# Fitting a Nanobody to a Largely Polar Site on Restriction Endonuclease Subunit S

A largely polar surface is a difficult partner, because its side chains and exposed peptide groups already hydrogen-bond to water. A binder must replace the bonds it displaces while covering what nonpolar surface there is. This site on restriction endonuclease subunit S, from the Terrabacteria group, poses that problem: aromatic residues on its strands lie among serines and charged loops. The starting binder is a 113-residue nanobody. All structures and effects on binding described here are computed, not measured.

Target sequence: MAKINTDSWTAFKLSDIFFMSNTKSIVQKSIIPDSGTIPYVTAQAGNNGILTYIDCPSEWLDSGNCIMIGGKTLTFSYQAVSFCSNDSHNIALYLKDSTKATEPIYLFLIVALRAALSQKYSWGDSISMKRIKSESFYLPTTKSGSPDWEYMNLYMKKVLASAKDHLDCLLPVSI

Starting nanobody: DVQLVESGGGLVQPGGSLRLSCAASESITNGDIMAWYRQGPGEQRELVAVIINSESPYYADSVKGRFTISRDNAKNMVYLLMSNLRPEDTAVYYCNRWNGDPWGQGTQVTVSS

Predicted starting complex, target first:
């Protein structure tokens, strides 16, 4: 299911595609586990990076509908709603074109980001705001040279529909 | 449901400065991405600056280095400090949440010699 032809893909700078921000840093000892509905995100592998759900002051929030990168953990998650982050090394990415800021497109972008960034982490350095601003990734590209958002949307909708029916297949997940 | 009221516009000579203010009727938090837009005569509304939190501003290339966006969540305020103004900066300036509706009345900035 995950076979795609990438010959027409071109490189795009992350800084051209996303607004980027380090998250707030709310240490785990400051929160009360299971106290509310706000995701407390530690960027751990699994459970979409969420350790628990809390009640917290609104000034602790980071805005949702973003990709959250755990800079130390090398994790990527889609955070649909506003959340509370444990570590300011975490980086939130917000699509500059908000008309494209949907879950299927963000999930496609996560796969593309993992493909672009995973080799660089084999050398032991945390990803930082400075480093991510200079990074590029390959995306499906229209004849006019822009990202092919419709292709990404349709591809991911098919993947998500198939996964719901069979509970299998996201591209980078090992079997 | 948040109402946003822009103020601080006016007539200024090229090279001058203005400070725009945006008062929110309800609390704004770091969960709210705030922005300034402008619409020149006969033009489409365009994004000028975005502030994700107090430390993460972004600017259109046409204003980078001349404009500074800031926010004070405790006062429910967003600001745009404009310096070295040019005639092409003439526009109605609007504050909103990034992707927000509806729009306020805006504040007119006119840069003329």
């Amino acid at each position: 299911m995950a076979k795609i032809n990438t010959d027409s893909w071109t490189a795009f700078k992350l800084s051209d595609i996303f607004f980027m921000s380090n998250t707030k840093s709310i240490v785990q000892k400051s929160i009360i586990p299971d106290s509310g509905t706000i995701p407390y995100v530690t960027a751990q592998a699994g459970n979409n990076g969420i350790l628990t759900y809390i009640d917290c002051p609104s000034e602790w929030l980071d805005s949702g509908n973003c990709i959250m990168i755990g800079g130390k953990t090398l994790t990527f998650s889609y955070q649909a709603v506003s959340f509370c982050s444990n570590d300011s090394h975490n980086i939130a990415l917000y699509l500059k074109d908000s008309t494209k800021a949907t879950e299927p497109i963000y999930l496609f972008l996560i796969v593309a980001l993992r493909a672009a960034l995973s080799q660089k982490y084999s050398w032991g350095d945390s990803i930082s705001m400075k480093r991510i601003k200079s990074e590029s990734f390959y995306l499906p590209t229209t004849k006019s040279g822009s990202p092919d958002w419709e292709y990404m949307n349709l591809y991911m909708k098919k993947v998500l529909a198939s996964a719901k029916d069979h509970l299998d297949c996201l591209l980078p997940v090992s079997i | 449901d948040v109402q946003l009221v822009e103020s601080g516009g006016g007539l200024v000579q090229p090279g001058g400065s203005l400070r725009l203010s945006c008062a929110a009727s309800e609390s704004i938090t770091n969960g709210d991405i705030m922005a300034w837009y402008r619409q020149g005569p006969g033009e489409q509304r365009e994004l000028v600056a975005v502030i994700i939190n107090s430390e993460s501003p972004y600017y259109a290339d046409s204003v980078k280095g001349r404009f500074t966006i800031s926010r004070d969540n405790a006062k429910n305020m967003v600001y745009l400090l404009m310096s070295n103004l040019r005639p092409e900066d003439t526009a109605v300036y609007y504050c909103n949440r990034w992707n927000g509706d509806p729009w306020g009345q805006g504040t007119q900035v006119t840069v003329s010699s």

Numbering is sequential along each chain and follows no antibody scheme. In the starting model, CDR1 rests against target Lys24, Ser58, Ser63 and Tyr94. CDR2 covers the target strand from Phe19 to Ser21, and CDR3 reaches target Phe19 and the stretch from Tyr94 to Ser98. Each step makes changes to the incumbent, the best design so far.

## Step 1. V50M, S56H and W98Y

With V50M, S56H and W98Y, predicted affinity falls sharply, and the starting design remains the incumbent. Binder Val50 and Trp98 originally lie against target Phe19, while binder Ser56 hydrogen-bonds to target Ser21. Larger residues at 50 and 56 may crowd this strand, but the variant cannot be placed reliably, so its contacts are unknown.

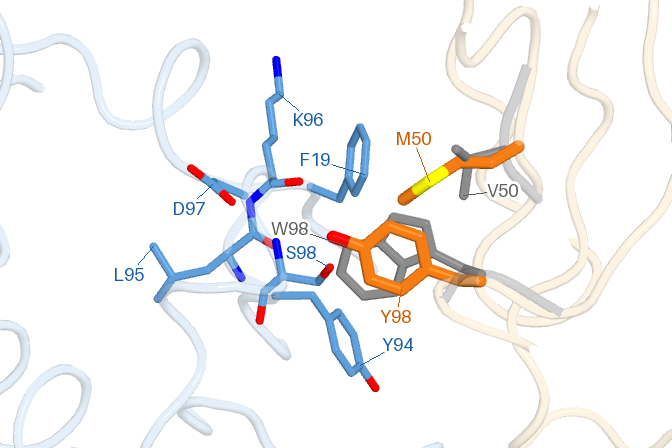
W98Y and V50M overlaid on the earlier pose near target Phe19 and Tyr94, with old side chains gray, new ones orange and target residues blue. The close-ups each come from a single predicted structure, whose polar contacts are dashed; a bond that most other predictions lack is treated as absent in the text.

## Step 2. T29S, G31A and N53Y

T29S, G31A and N53Y greatly reduce predicted binding and are discarded. The incumbent's Thr29 touches target Ser58, its Gly31 backbone hydrogen-bonds to target Ser63, and its Asn53 bonds to target Ser21. A bulky tyrosine may be unable to replace that compact amide, although no dependable model of the complex emerges to show this.

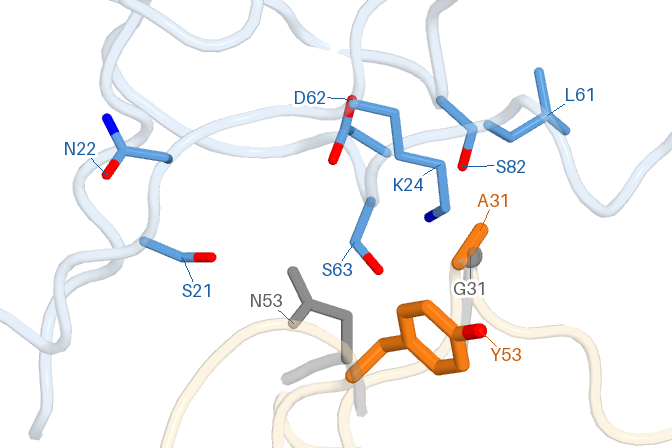
G31A and N53Y beside target Ser21, Leu61 and Ser63.

## Step 3. E55D, W98R and N99Y

After E55D, W98R and N99Y, predicted affinity rises, and this variant becomes the incumbent. Binder Arg98 gives up much of the tryptophan's broad packing but keeps target Phe19 and hydrogen-bonds to the backbone of target Leu95 and Lys96. Arginine plausibly suits this spot because its long chain can cover a ring while its tip donates to carbonyls.

Binder Tyr99 loses the asparagine's hydrogen bond to target Ser98 but lies against both that serine and target Ala101. Binder Leu47 also gains contact with target Phe19, whereas position 55 has no lasting partner before or after. The gain cannot be assigned to any one change.

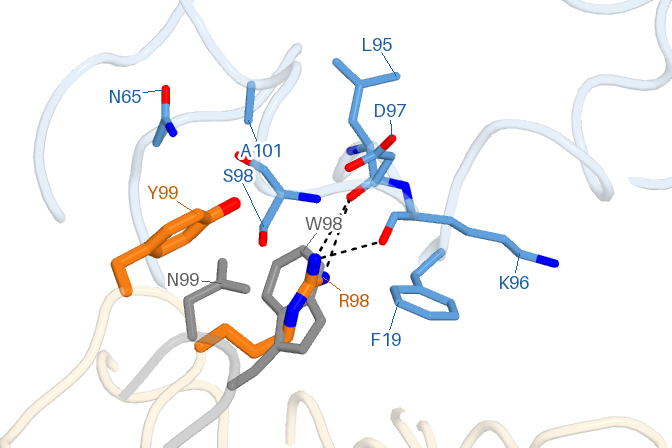
W98R and N99Y with target Phe19, Leu95, Lys96, Ser98 and Ala101.

## Step 4. G31V, I33V and Y99T

G31V, I33V and Y99T lower predicted affinity, so the incumbent stands. Binder Val31 keeps its backbone bond and adds packing against target Leu61, Ser63 and Ser82. However, the shorter Val33 loses target Tyr94, and Thr99 has no stable contact. Binder Asn30 gains a bond to the backbone of target Leu61, while binder Ile52 and Asn53 leave target Ser21, suggesting that the loops shift.

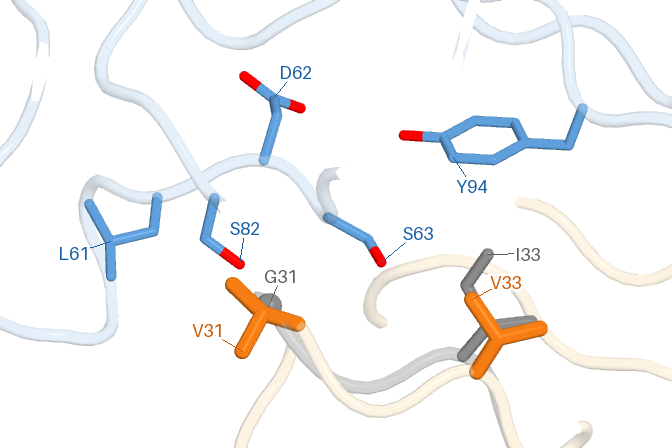
G31V and I33V near target Leu61, Ser63, Ser82 and Tyr94.

## Step 5. G31E, Y58G and Y99S

The combination of G31E, Y58G and Y99S strongly reduces predicted binding and is dropped. No trustworthy pose is found. The incumbent's Tyr58 covers target Phe19 and bonds to the backbone of target Met20, which is impossible without a side chain. Losing the rings at 58 and 99 probably costs packing, and glutamate may sit poorly near target Asp62.

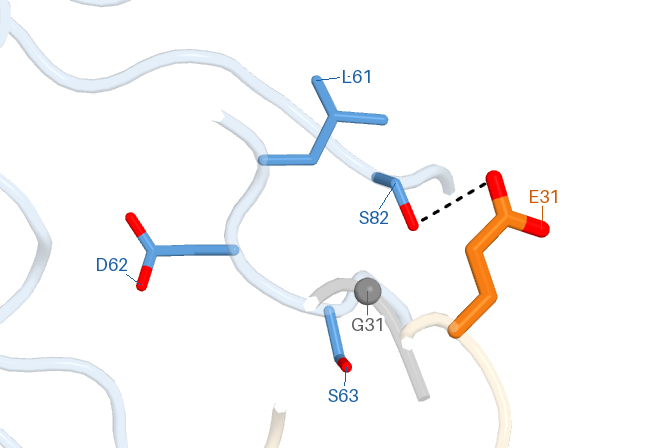
G31E beside target Leu61, Asp62, Ser63 and Ser82.

## Step 6. S56T, P57R and D101S

With S56T, P57R and D101S, predicted binding is improved, and all three are carried forward. Binder Thr56 preserves the hydrogen bond to target Ser21 and now also packs against it, a contact that binder Ile52 relinquishes. Threonine's extra methyl group is a plausible explanation. Binder positions 57 and 101 make no persistent contact in either design, though they could act through loop shape or charge.

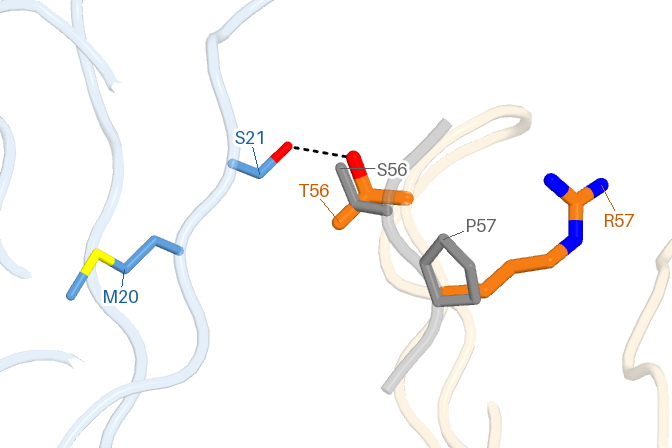
S56T and P57R with target Met20 and Ser21.

## Step 7. G31H and R98D

G31H and R98D bring a steep fall in predicted affinity and are not kept. Aspartate is too short to mimic binder Arg98, and its carboxylate cannot donate hydrogen bonds to the backbone of target Leu95 and Lys96. Histidine meanwhile adds bulk beside target Ser63. Either could be responsible, as the variant's position is uncertain.

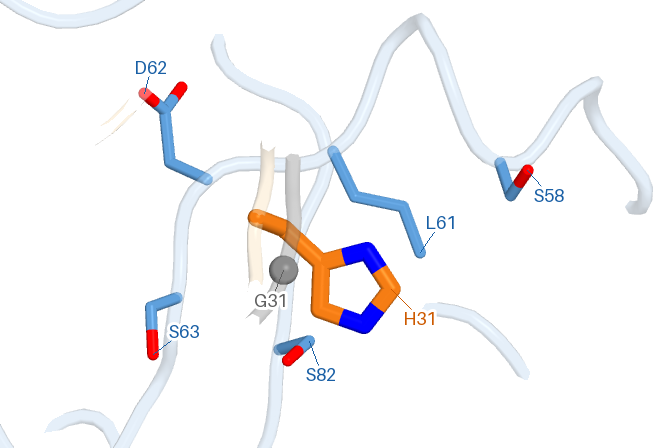
G31H near target Ser58, Leu61, Ser63 and Ser82.

## Step 8. G31A, R98L and Y99N

Following G31A, R98L and Y99N, predicted binding is reduced, and the incumbent stays. Binder Leu98 still meets target Phe19 but lacks arginine's bonds to the backbone. Binder Asn99 regains its bond to target Ser98 while losing target Ala101, and binder Ile52 leaves target Phe19. New contact between binder Ala31 and target Leu61 apparently does not compensate.

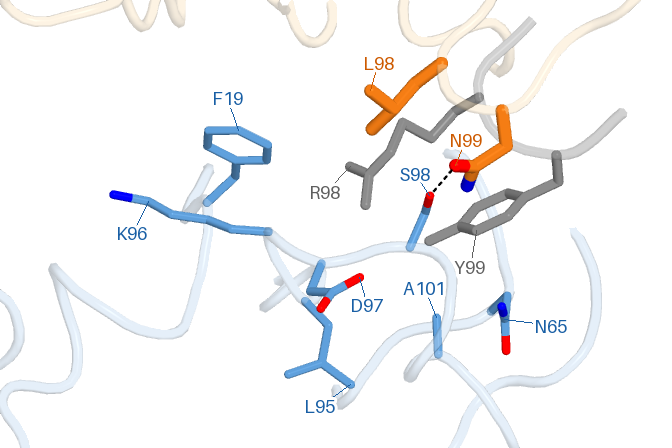
R98L and Y99N with target Phe19, Leu95, Lys96, Ser98 and Ala101.

## Step 9. I52P and Y99H

I52P and Y99H cut predicted affinity severely and are set aside. The incumbent's Ile52 spans target Phe19 and Tyr94. Proline could shrink that nonpolar cover and distort CDR2, while histidine offers a smaller ring toward target Ala101. Without a credible pose, both explanations remain conjecture.

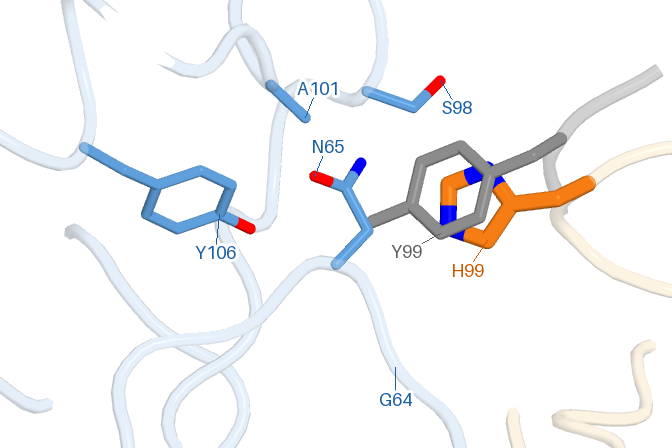
Y99H near target Asn65, Ser98, Ala101 and Tyr106.

## Step 10. Y58H and R98Y

Y58H and R98Y leave predicted binding essentially unchanged, and the incumbent is retained. Binder His58 stays on target Phe19 but loses the bond to target Met20. Binder Tyr98 reproduces arginine's contacts with target Phe19, Leu95 and Lys96, and adds packing and a backbone hydrogen bond with target Ser98. Binder Tyr99 also bonds to the backbone of target Asn65. Gains in CDR3 may therefore offset a loss in CDR2.

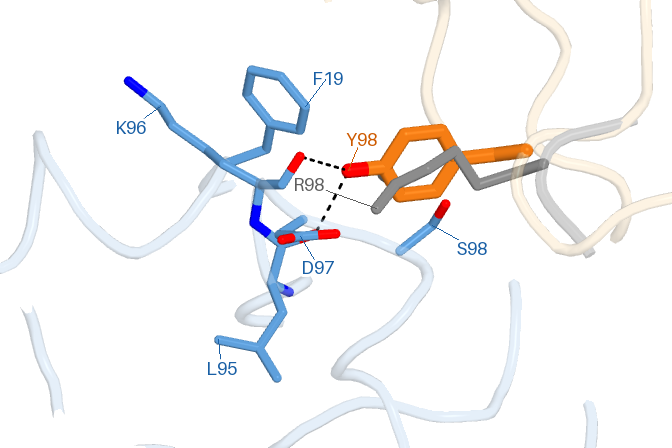
R98Y beside target Phe19, Leu95, Lys96 and Ser98.

## Step 11. T56Y, R98W and Y99F

With T56Y, R98W and Y99F, predicted affinity falls far below that of the incumbent, which stays. Binder Tyr56 gains hydrogen bonds to target Asn22, but neither it nor binder Asn53 now bonds to target Ser21. Binder Trp98 packs without arginine's bonds to the backbone, and Phe99 moves to target Asn65 and Tyr94. The added aromatic surface seems a poor exchange for these polar links.

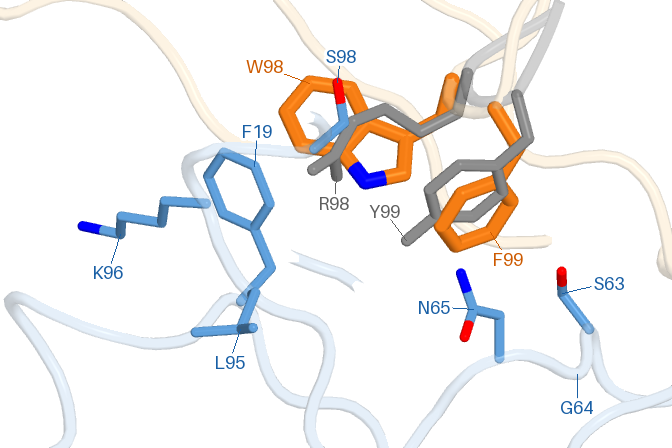
R98W and Y99F with target Phe19, Asn65, Lys96 and Ser98.

## Step 12. N30H, N53M and Y58T

N30H, N53M and Y58T sharply reduce predicted binding and are rejected. In the incumbent, these positions hydrogen-bond to the target's Glu59 backbone, Ser21 and Met20 backbone, respectively. Methionine lacks the amide, and threonine lacks tyrosine's reach, which may explain why no convincing complex is modelled.

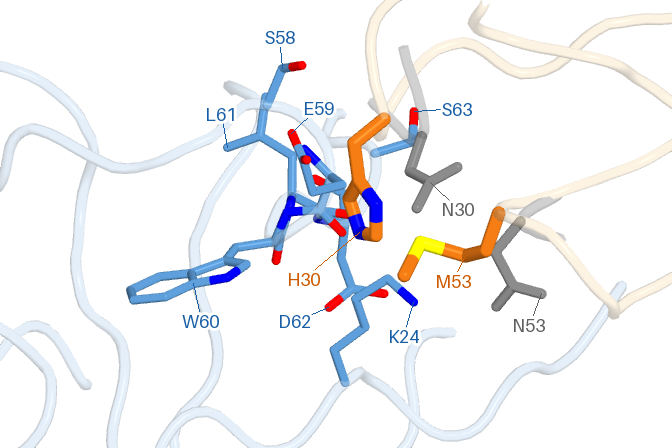
N30H and N53M overlaid on the earlier pose near target Lys24, Glu59, Asp62 and Ser63.

## Step 13. N30Y and V50I

N30Y and V50I raise predicted affinity, giving a new incumbent. Binder Tyr30 gives up the bond to the backbone of target Glu59 and instead rests against that residue as well as target Lys24, whose methylene groups can support a ring. Binder Ile50 keeps target Phe19 with a slightly larger side chain. Binder Asn53 also gains contact with target Asp62 and a bond to the backbone of target Ser63. A closer fit is plausible, but neither change is tested alone.

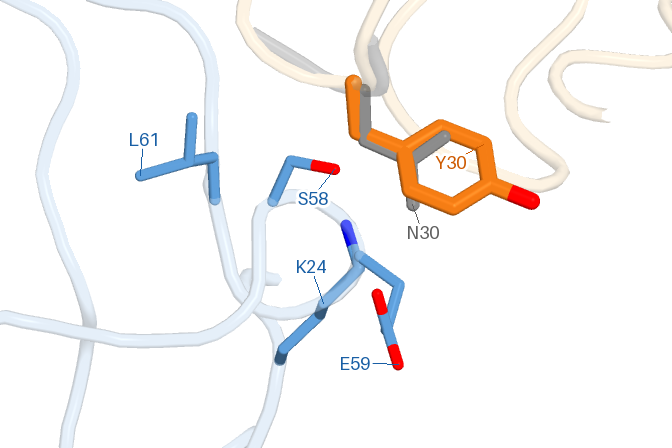
N30Y beside target Lys24, Ser58, Glu59 and Leu61.

## Step 14. G31K and S54N

After G31K and S54N, predicted affinity falls, and neither is adopted. Binder Lys31 keeps the backbone bond to target Ser63 and reaches target Leu61 and Ser82. Binder position 54 only grazes target Lys24 in either form. These contacts do not explain the loss, though the loop may need glycine's conformational freedom.

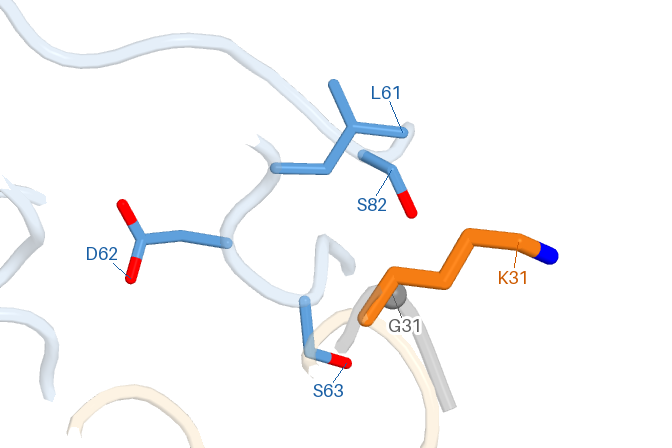
G31K near target Leu61, Asp62, Ser63 and Ser82.

## Step 15. N53T, R98K and Y99F

With N53T, R98K and Y99F, predicted binding is greatly reduced, leaving the incumbent in place. Binder Thr53 merely brushes target Ser21, losing asparagine's hydrogen bonds. Binder Lys98 bonds to target Leu95 and Ser98 but loses target Lys96 and Phe19, while binder Phe99 shifts to target Gly64 and Asn65. Chemical similarity apparently does not preserve the geometry here.

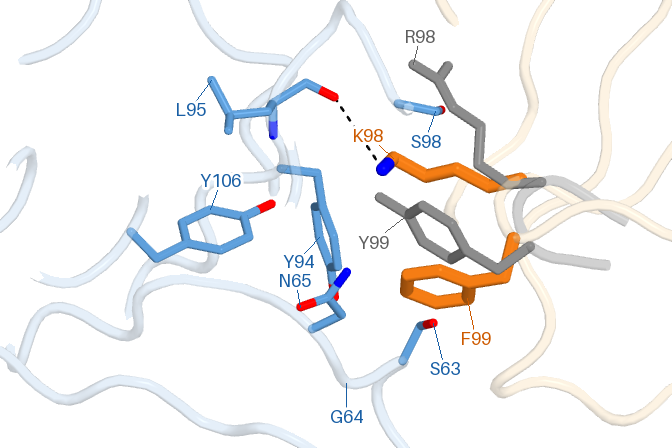
R98K and Y99F with target Gly64, Asn65, Leu95 and Ser98.

## Step 16. I50F, I52Y and Y58F

I50F, I52Y and Y58F produce a large fall in predicted affinity and are discarded. All three binder positions surround target Phe19 in the incumbent. New rings at 50 and 52 may overfill that space, and Phe58 lacks the hydroxyl that presumably bonds to target Met20. No reliable pose is available to check this.

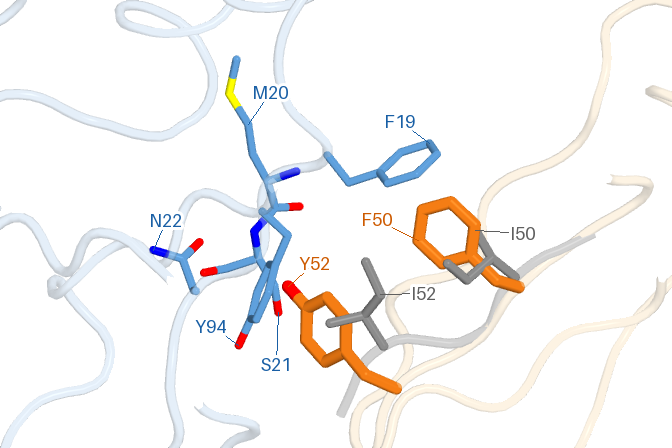
I52Y and I50F overlaid on the earlier pose near target Phe19, Ser21 and Tyr94.

## What the target asks of a binder

The best design is the incumbent from step 13. It carries N30Y, V50I, E55D, S56T, P57R, W98R, N99Y and D101S. Its predicted binding is much improved over the start, and its interface is modelled with confidence.

Final nanobody: DVQLVESGGGLVQPGGSLRLSCAASESITYGDIMAWYRQGPGEQRELVAIIINSDTRYYADSVKGRFTISRDNAKNMVYLLMSNLRPEDTAVYYCNRRYGSPWGQGTQVTVSS

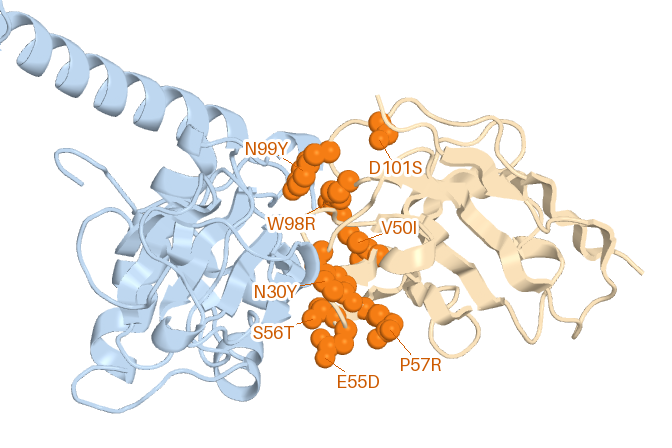
The whole final complex, with the target pale blue, the binder pale orange and side chains that differ from the start as orange spheres.

The predictions favor aliphatic cover for target Phe19 and Tyr94, supplied by binder Ile33, Ile50 and Ile52, with well-placed polar groups around it. Binder Asn53 and Thr56 serve target Ser21, and binder Tyr58 joins ring packing to a bond with the target backbone. Binder position 98 appears to need a side chain that both covers target Phe19 and donates to the backbone of target Leu95 and Lys96: arginine, or possibly tyrosine. At the rim, the predictions favor tyrosine at binder positions 30 and 99.

They disfavor replacing binder Gly31 or Asn53, crowding positions 50 and 52 with rings, removing the ring at 58 and placing an acid at 98. Because every step combines changes, these preferences are inferences from the variants as a whole.